Side-chain swaps in a minibinder against a Terriglobia cytochrome c domain protein

The target is the Cytochrome C Planctomycete-type domain-containing protein from a Terriglobia bacterium.

Target sequence: MRLALFLFAAPLFAKVNFVRDVKPILETYCVRCHGDERAMKHFRVDRKEWAMRRITPGNPDDSTLYLSAKTGFMPPGPEKIPPERLETLRRWIAEGARWPKNLQLRPAPR

Starting binder sequence: GVTESDLSPMGDLSVEEALDLLRRHKRVNERNTRRLIAELRAEGDDEDADRVEATLARDLEEFEAMFAILERRRAAQ

All structures and all shifts in binding described here are computed predictions, and none has been checked by experiment.

The first mutant, p.Asn29Glu/p.Arg31Tyr, ranks lower than the starting design, which remains the incumbent, the best design so far. On the binder's first helix, Asn29 originally hydrogen-bonds to target Arg53 and rests against Arg54, while binder Arg31 hydrogen-bonds to target Thr56 and forms a salt bridge with Asp62. The mutant cannot be placed reliably on the target. Losing the positive charge at position 31 is a plausible cause, but the two swaps are not separated.

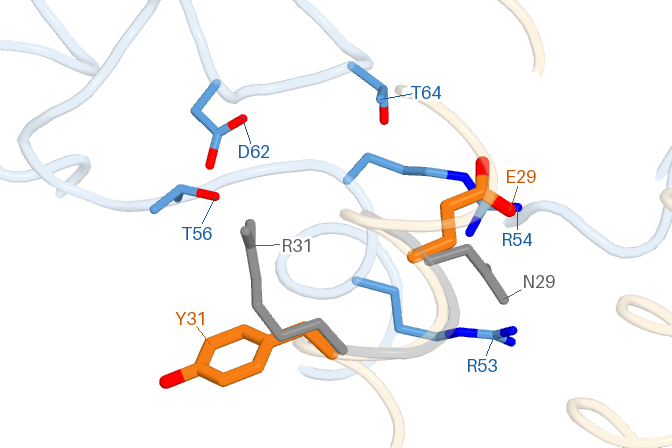
Swaps p.Asn29Glu/p.Arg31Tyr, with old side chains in gray, new ones in orange, and target Arg53, Arg54, Thr56 and Asp62 in blue. In every panel, a dashed line is a polar contact in that particular model; some don't hold up in repeat predictions, and the text doesn't count them.

The mutant p.Val28Glu/p.Thr55Tyr is predicted to impair binding. In the incumbent, Val28 lies against target Thr64, and Thr55, on the binder's second helix, only grazes target His42 and Arg53. No dependable complex emerges for the mutant. A carboxylate near target Asp62 could be repelled, or the tyrosine could be too bulky.

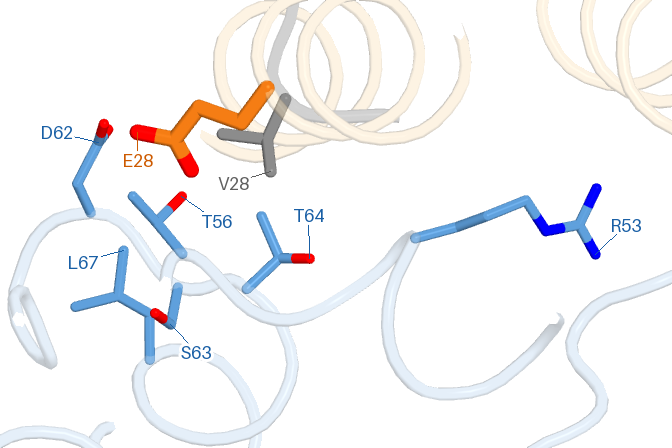
Swap p.Val28Glu with target Thr56, Asp62, Thr64 and Leu67.

With p.Pro9Leu/p.Asn32Gln, the design is expected to be a weaker binder. Binder Pro9, in a loop, originally touches target Phe73 and Pro76. Binder Asn32 hydrogen-bonds to target Thr56 and the backbone of Met52, Arg53 and Ile55. A longer glutamine might misalign that network, although the mutant's placement is uncertain and the leucine may share the blame.

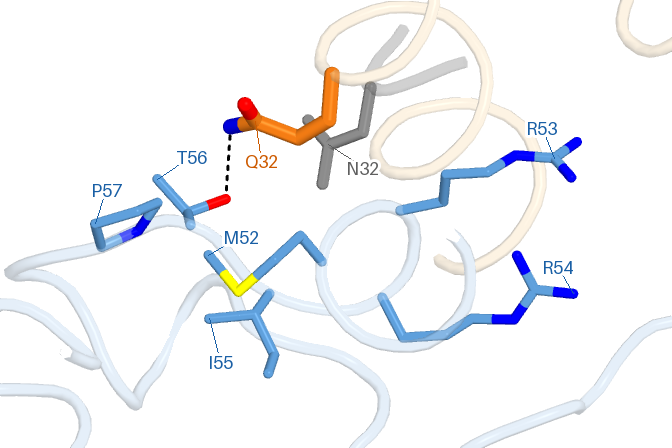
Swap p.Asn32Gln beside the target stretch from Met52 to Pro57.

The swap p.Val52Thr is predicted to be tolerated, and the incumbent stays. Val52, on the binder's second helix, sits against target Trp50, whereas threonine only brushes it. Trading a methyl for a hydroxyl loosens this hydrophobic contact at no evident cost.

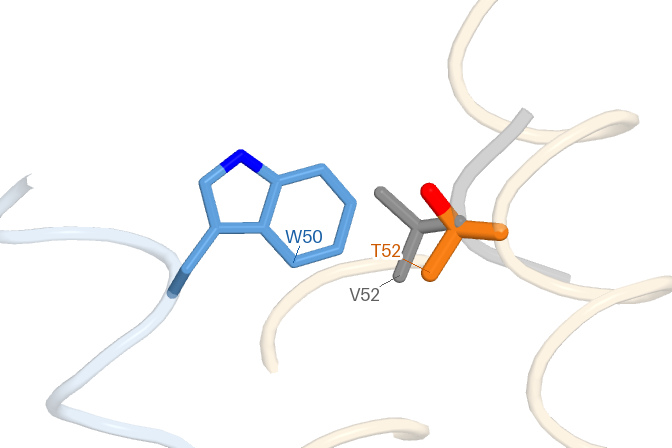
Swap p.Val52Thr next to target Trp50.

The mutant p.Arg24His ranks level with the incumbent and is not kept. Binder Arg24 makes only glancing contact with target Thr64 and Leu67, while histidine settles against Leu67 and hydrogen-bonds to the backbone of target Asp61. Binder Asn29 also gains a hydrogen bond to target Arg54. Losses may offset these gains: binder Asp6 gives up its salt bridge to target Lys41, and binder Asn32 its bond to target Met52.

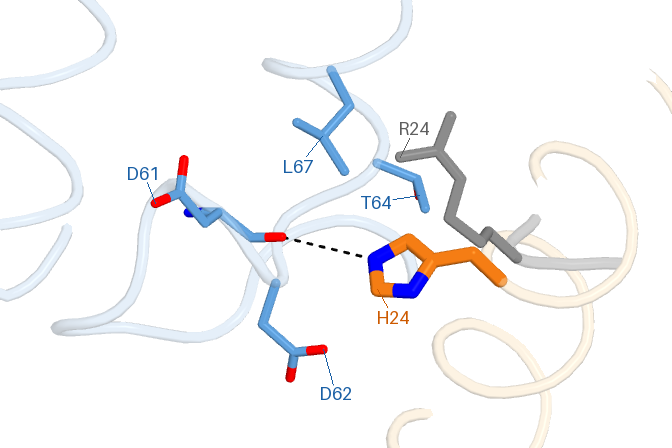
Swap p.Arg24His with target Asp61, Asp62, Thor64 and Leu67.

Predicted binding is essentially unchanged by p.Arg58Lys, so arginine stays. Arg58, on the second helix, leans on target His42, whereas lysine keeps the charge but finds no lasting partner. That contact appears to contribute little.

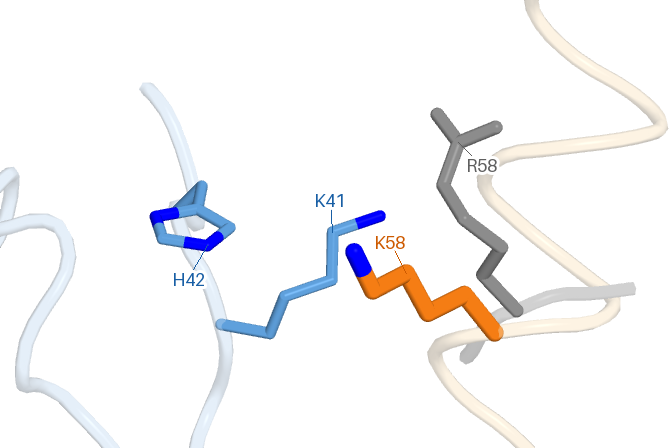
Swap p.Arg58Lys near target Lys41 and His42.

The pair p.Arg35Leu/p.Glu62Phe is predicted to be tolerated, without displacing the incumbent. Neither arginine nor leucine at binder position 35 engages the target steadily here. Binder Glu62 scarcely reaches target Lys41 and His42, while phenylalanine lies against His42 and Phe43. The added aromatic contact brings no net benefit in this combination.

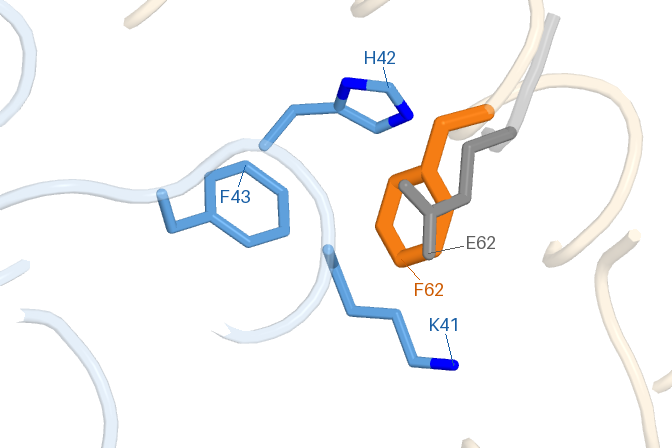
Swap p.Glu62Phe with target Lys41, His42 and Phe43.

The mutant p.Leu21Glu/p.Arg31Tyr ranks worse. In the incumbent, Leu21 on the first helix contacts target Phe73, and Arg31 engages target Thr56 and Asp62. The mutant has no trustworthy bound arrangement. Either swap could be responsible, since one puts a charge at a hydrophobic contact and the other removes a charge from a salt bridge.

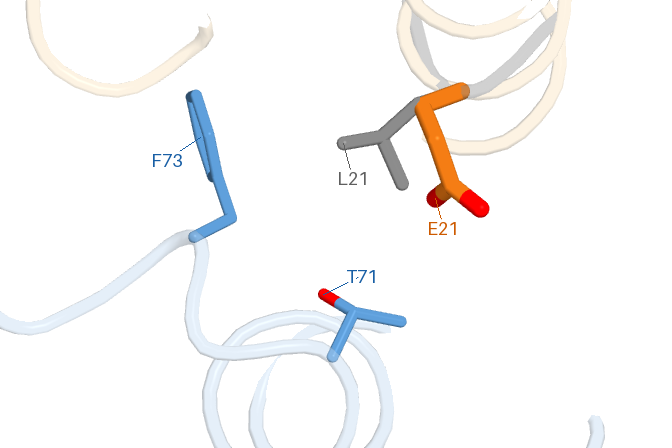
Swap p.Leu21Glu, laid onto the incumbent's pose, with target Thr71 and Phe73.

The swap p.Ser8Gly is predicted to be advantageous, and this mutant becomes the incumbent. Neither residue at this loop position holds a target contact, so the effect seems indirect. Binder Leu13 now meets target Phe73, binder Arg24 rests on target Thr64, and binder Thr55 hydrogen-bonds to target Arg53. Meanwhile, binder Asp6 and Pro9 lose their contacts. Glycine's wider range of backbone angles may let the loop settle differently.

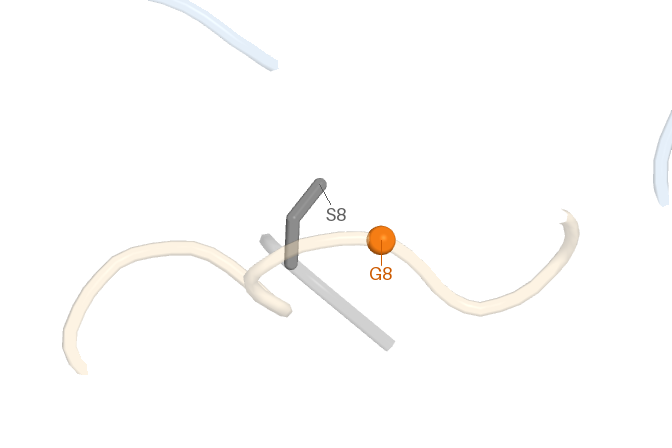
Swap p.Ser8Gly, with no target residue close enough to be drawn.

Against the new incumbent, p.Asn29Gln/p.Arg31Leu is predicted to be severely damaging. Before the swaps, binder Asn29 hydrogen-bonds to target Arg53 and Arg54, and binder Arg31 holds target Thr56 and Asp62. Afterwards, no reliable interface is modelled. Leucine, like tyrosine, cannot form the salt bridge, which again suggests that the charge matters, though each loss of it comes with a second swap.

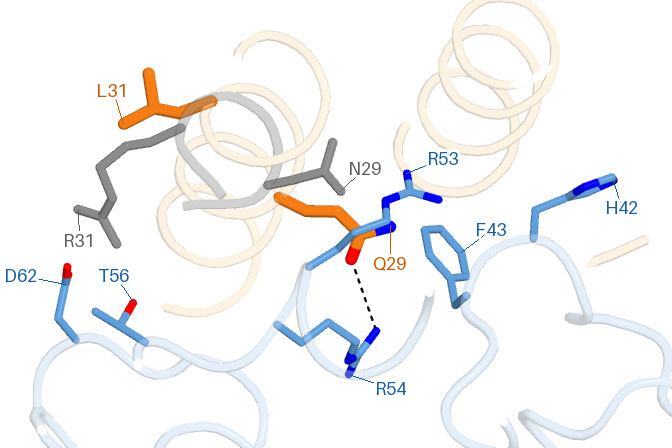
Swaps p.Asn29Gln/p.Arg31Leu with target Arg53, Arg54, Thr56 and Asp62.

The mutant p.Pro9Phe is expected to be a weaker binder. Pro9 has no stable target contact in this incumbent, whereas phenylalanine reaches target Phe73, Met74 and Pro76. The new contacts do not explain the decline; proline's restraint on the loop may be worth more than the added packing.

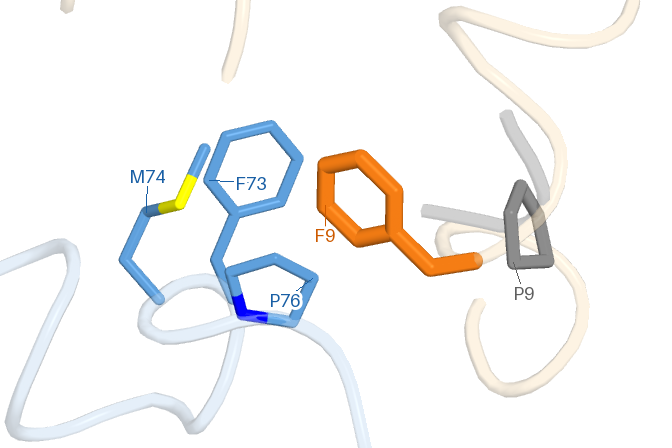
Swap p.Pro9Phe with target Phe73, Met74 and Pro76.

The combination p.Arg27His/p.Val28His ranks far lower. Binder Arg27 has no steady partner in the incumbent, while Val28 sits on target Thr64. The mutant's position on the target is unresolved. Taken with the earlier glutamate, this hints that position 28 suits a small nonpolar side chain, but neither replacement is tested alone.

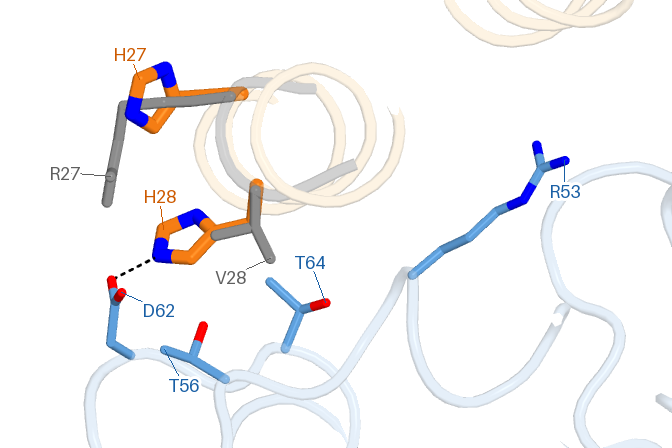
Swaps p.Arg27His/p.Val28His with target Arg53, Thr56, Asp62 and Thr64.

The swap p.Phe63Trp is predicted to impair binding. Phe63, on the binder's second helix, rests against target His42, a contact that tryptophan does not sustain. Binder Arg24 also leaves target Thr64 and Leu67, and binder Thr55 loses its bond to target Arg53, although binder Pro9 regains target Phe73. The larger ring may shift how the helices sit.

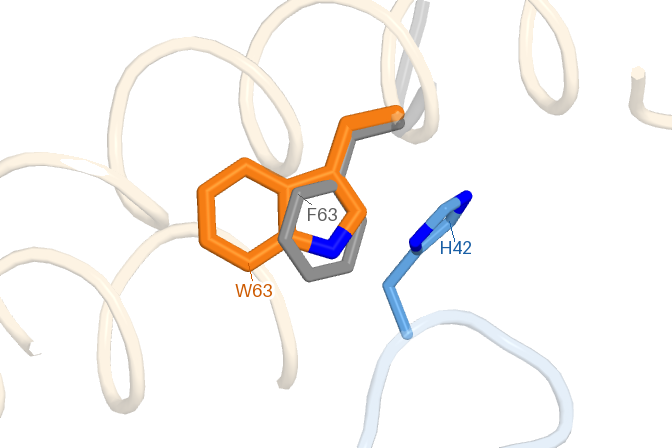
Swap p.Phe63Trp beside target His42.

With p.Arg31Lys/p.Leu36Val, the design is expected to be a much stronger binder, and both first-helix swaps are carried forward. Lys31 keeps the salt bridge to target Asp62 but drops the hydrogen bond to Thr56. Val36 retains leucine's contact with target Glu49 and adds Met52. Elsewhere, binder Arg35 gains a hydrogen bond to the backbone of target Ile55, and binder Asp6 and Pro9 return to target Lys41 and Phe73. Binder Leu13 leaves Phe73, and binder Thr55 loses its bond to target Arg53. The smaller side chains may let the helix seat more closely, though neither can be credited alone.

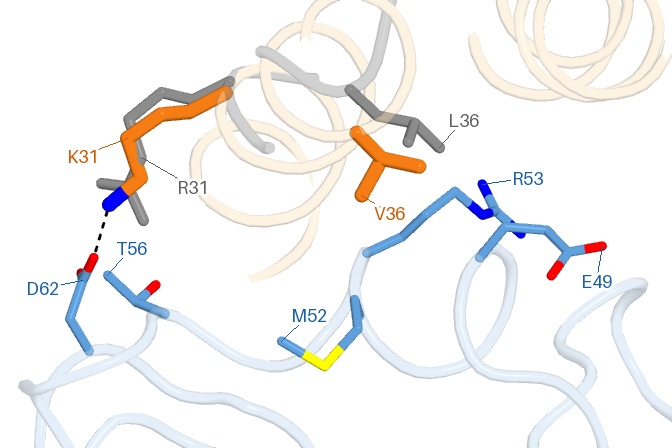
Swaps p.Arg31Lys/p.Leu36Val with target Glu49, Met52, Thr56 and Asp62.

The mutant p.Thr55Ala ranks about the same as this incumbent and is not adopted. Alanine touches target Trp50 as threonine does, so the hydroxyl seems dispensable. Binder Asn32 gains packing with target Thr56 and binder Thr33 a hydrogen bond to target Arg53, while binder Arg58 loses its packing on target His42.

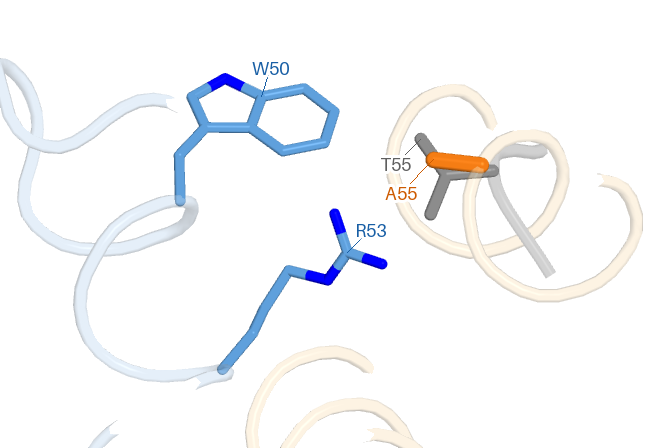
Swap p.Thr55Ala with target Trp50 and Arg53.

The second-helix pair p.Asp48Glu/p.Thr55Val is predicted to be damaging. Binder Asp48 forms a salt bridge with target Arg47, despite lying near the like charge of Glu49. The longer glutamate instead touches and hydrogen-bonds to target Trp50, still close to Glu49. Val55 keeps the Trp50 contact and adds target His42, while binder Arg35 and Val52 lose their packing on target Pro57 and Glu49, respectively. Giving up the salt bridge while keeping the repulsion is a plausible cause, but it is not isolated.

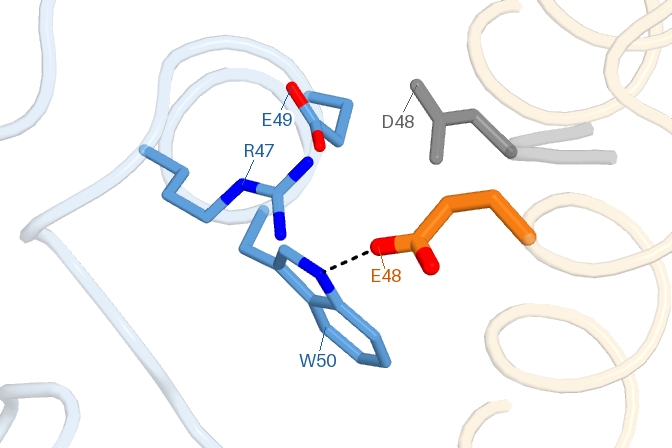
Swap p.Asp48Glu with target Arg47, Glu49 and Trp50.

The swap p.Glu62Asp is predicted to be neutral, leaving the incumbent in place. Both acids hydrogen-bond to target His42, so either length appears to serve. Binder Pro9 slips off target Phe73 without evident penalty.

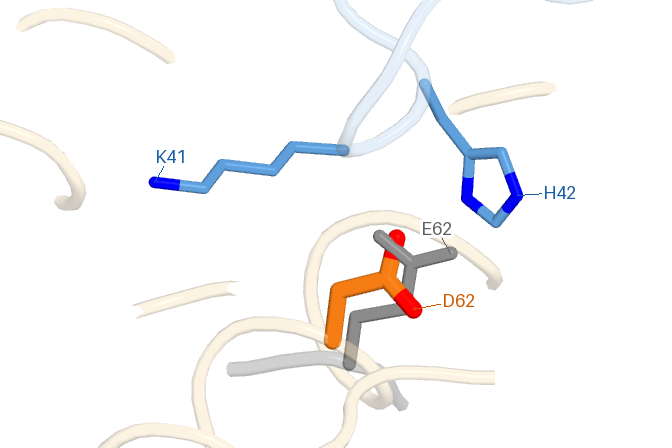
Swap p.Glu62Asp near target Lys41 and His42.

The mutant p.Asn29Leu/p.Thr33Ser is predicted to improve binding and becomes the incumbent. Leu29 replaces asparagine's hydrogen bonds to target Arg53 and Arg54 with packing against both, which is reasonable because arginine offers a nonpolar stem as well as a charged tip. Ser33 keeps threonine's contact with target Arg53 and adds a hydrogen bond to it, and binder Asn32 gains packing on target Thr56. The benefit may come from either swap or both.

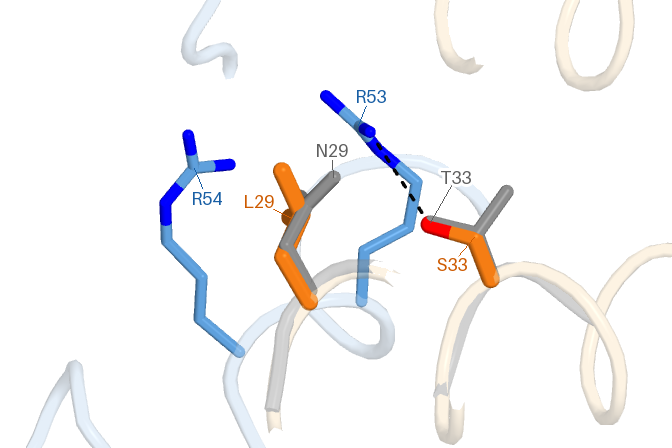
Swaps p.Asn29Leu/p.Thr33Ser with target Arg53 and Arg54.

The best design overall carries p.Ser8Gly/p.Asn29Leu/p.Arg31Lys/p.Thr33Ser/p.Leu36Val. It ranks far higher than the starting design, and its interface is predicted with confidence.

Final binder sequence: GVTESDLGPMGDLSVEEALDLLRRHKRVLEKNSRRVIAELRAEGDDEDADRVEATLARDLEEFEAMFAILERRRAAQ

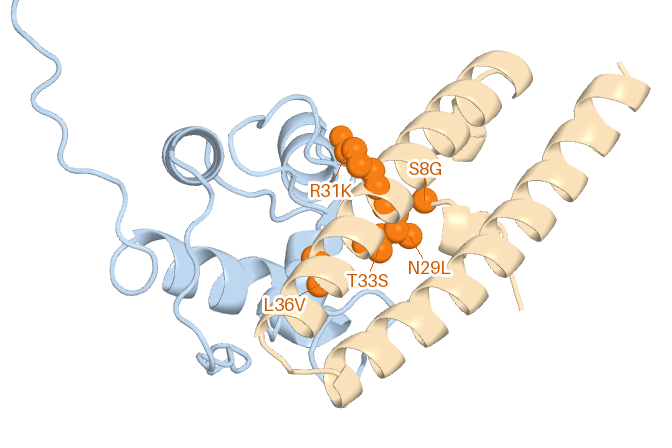
The whole final complex, with the target in pale blue, the binder in pale orange and side chains that differ from the start as orange spheres.

The predictions favor a binder whose first helix carries the interface, following target Glu49 to Pro57 and reaching Asp62 and Thr64. On that helix they favor a compact nonpolar residue at 28 against target Thr64, and a positive charge at 31 facing target Asp62, best as lysine together with valine at 36 against target Glu49 and Met52. They also favor asparagine at 32, bonded to target Thr56 and the neighboring backbone, and leucine at 29 with serine at 33 around target Arg53. These preferences all rest on paired swaps.

On the second helix, the favored design keeps Asp48 and Asp59 opposite target Arg47 and Arg53, although Asp59 is never varied. Small side chains suffice at binder positions 52 and 55 beside target Trp50, and positions 58 and 62 near target His42 accept some change. In the binder's loop, glycine is preferred at 8 and proline at 9. The predictions argue against an uncharged residue at 31, acids at 21 or 28, and larger side chains at 9, 28, 32, 48 or 63, with only 9 and 63 tested singly. Added contact alone is no guide, since predicted binding can fall even as a larger side chain touches more of the target.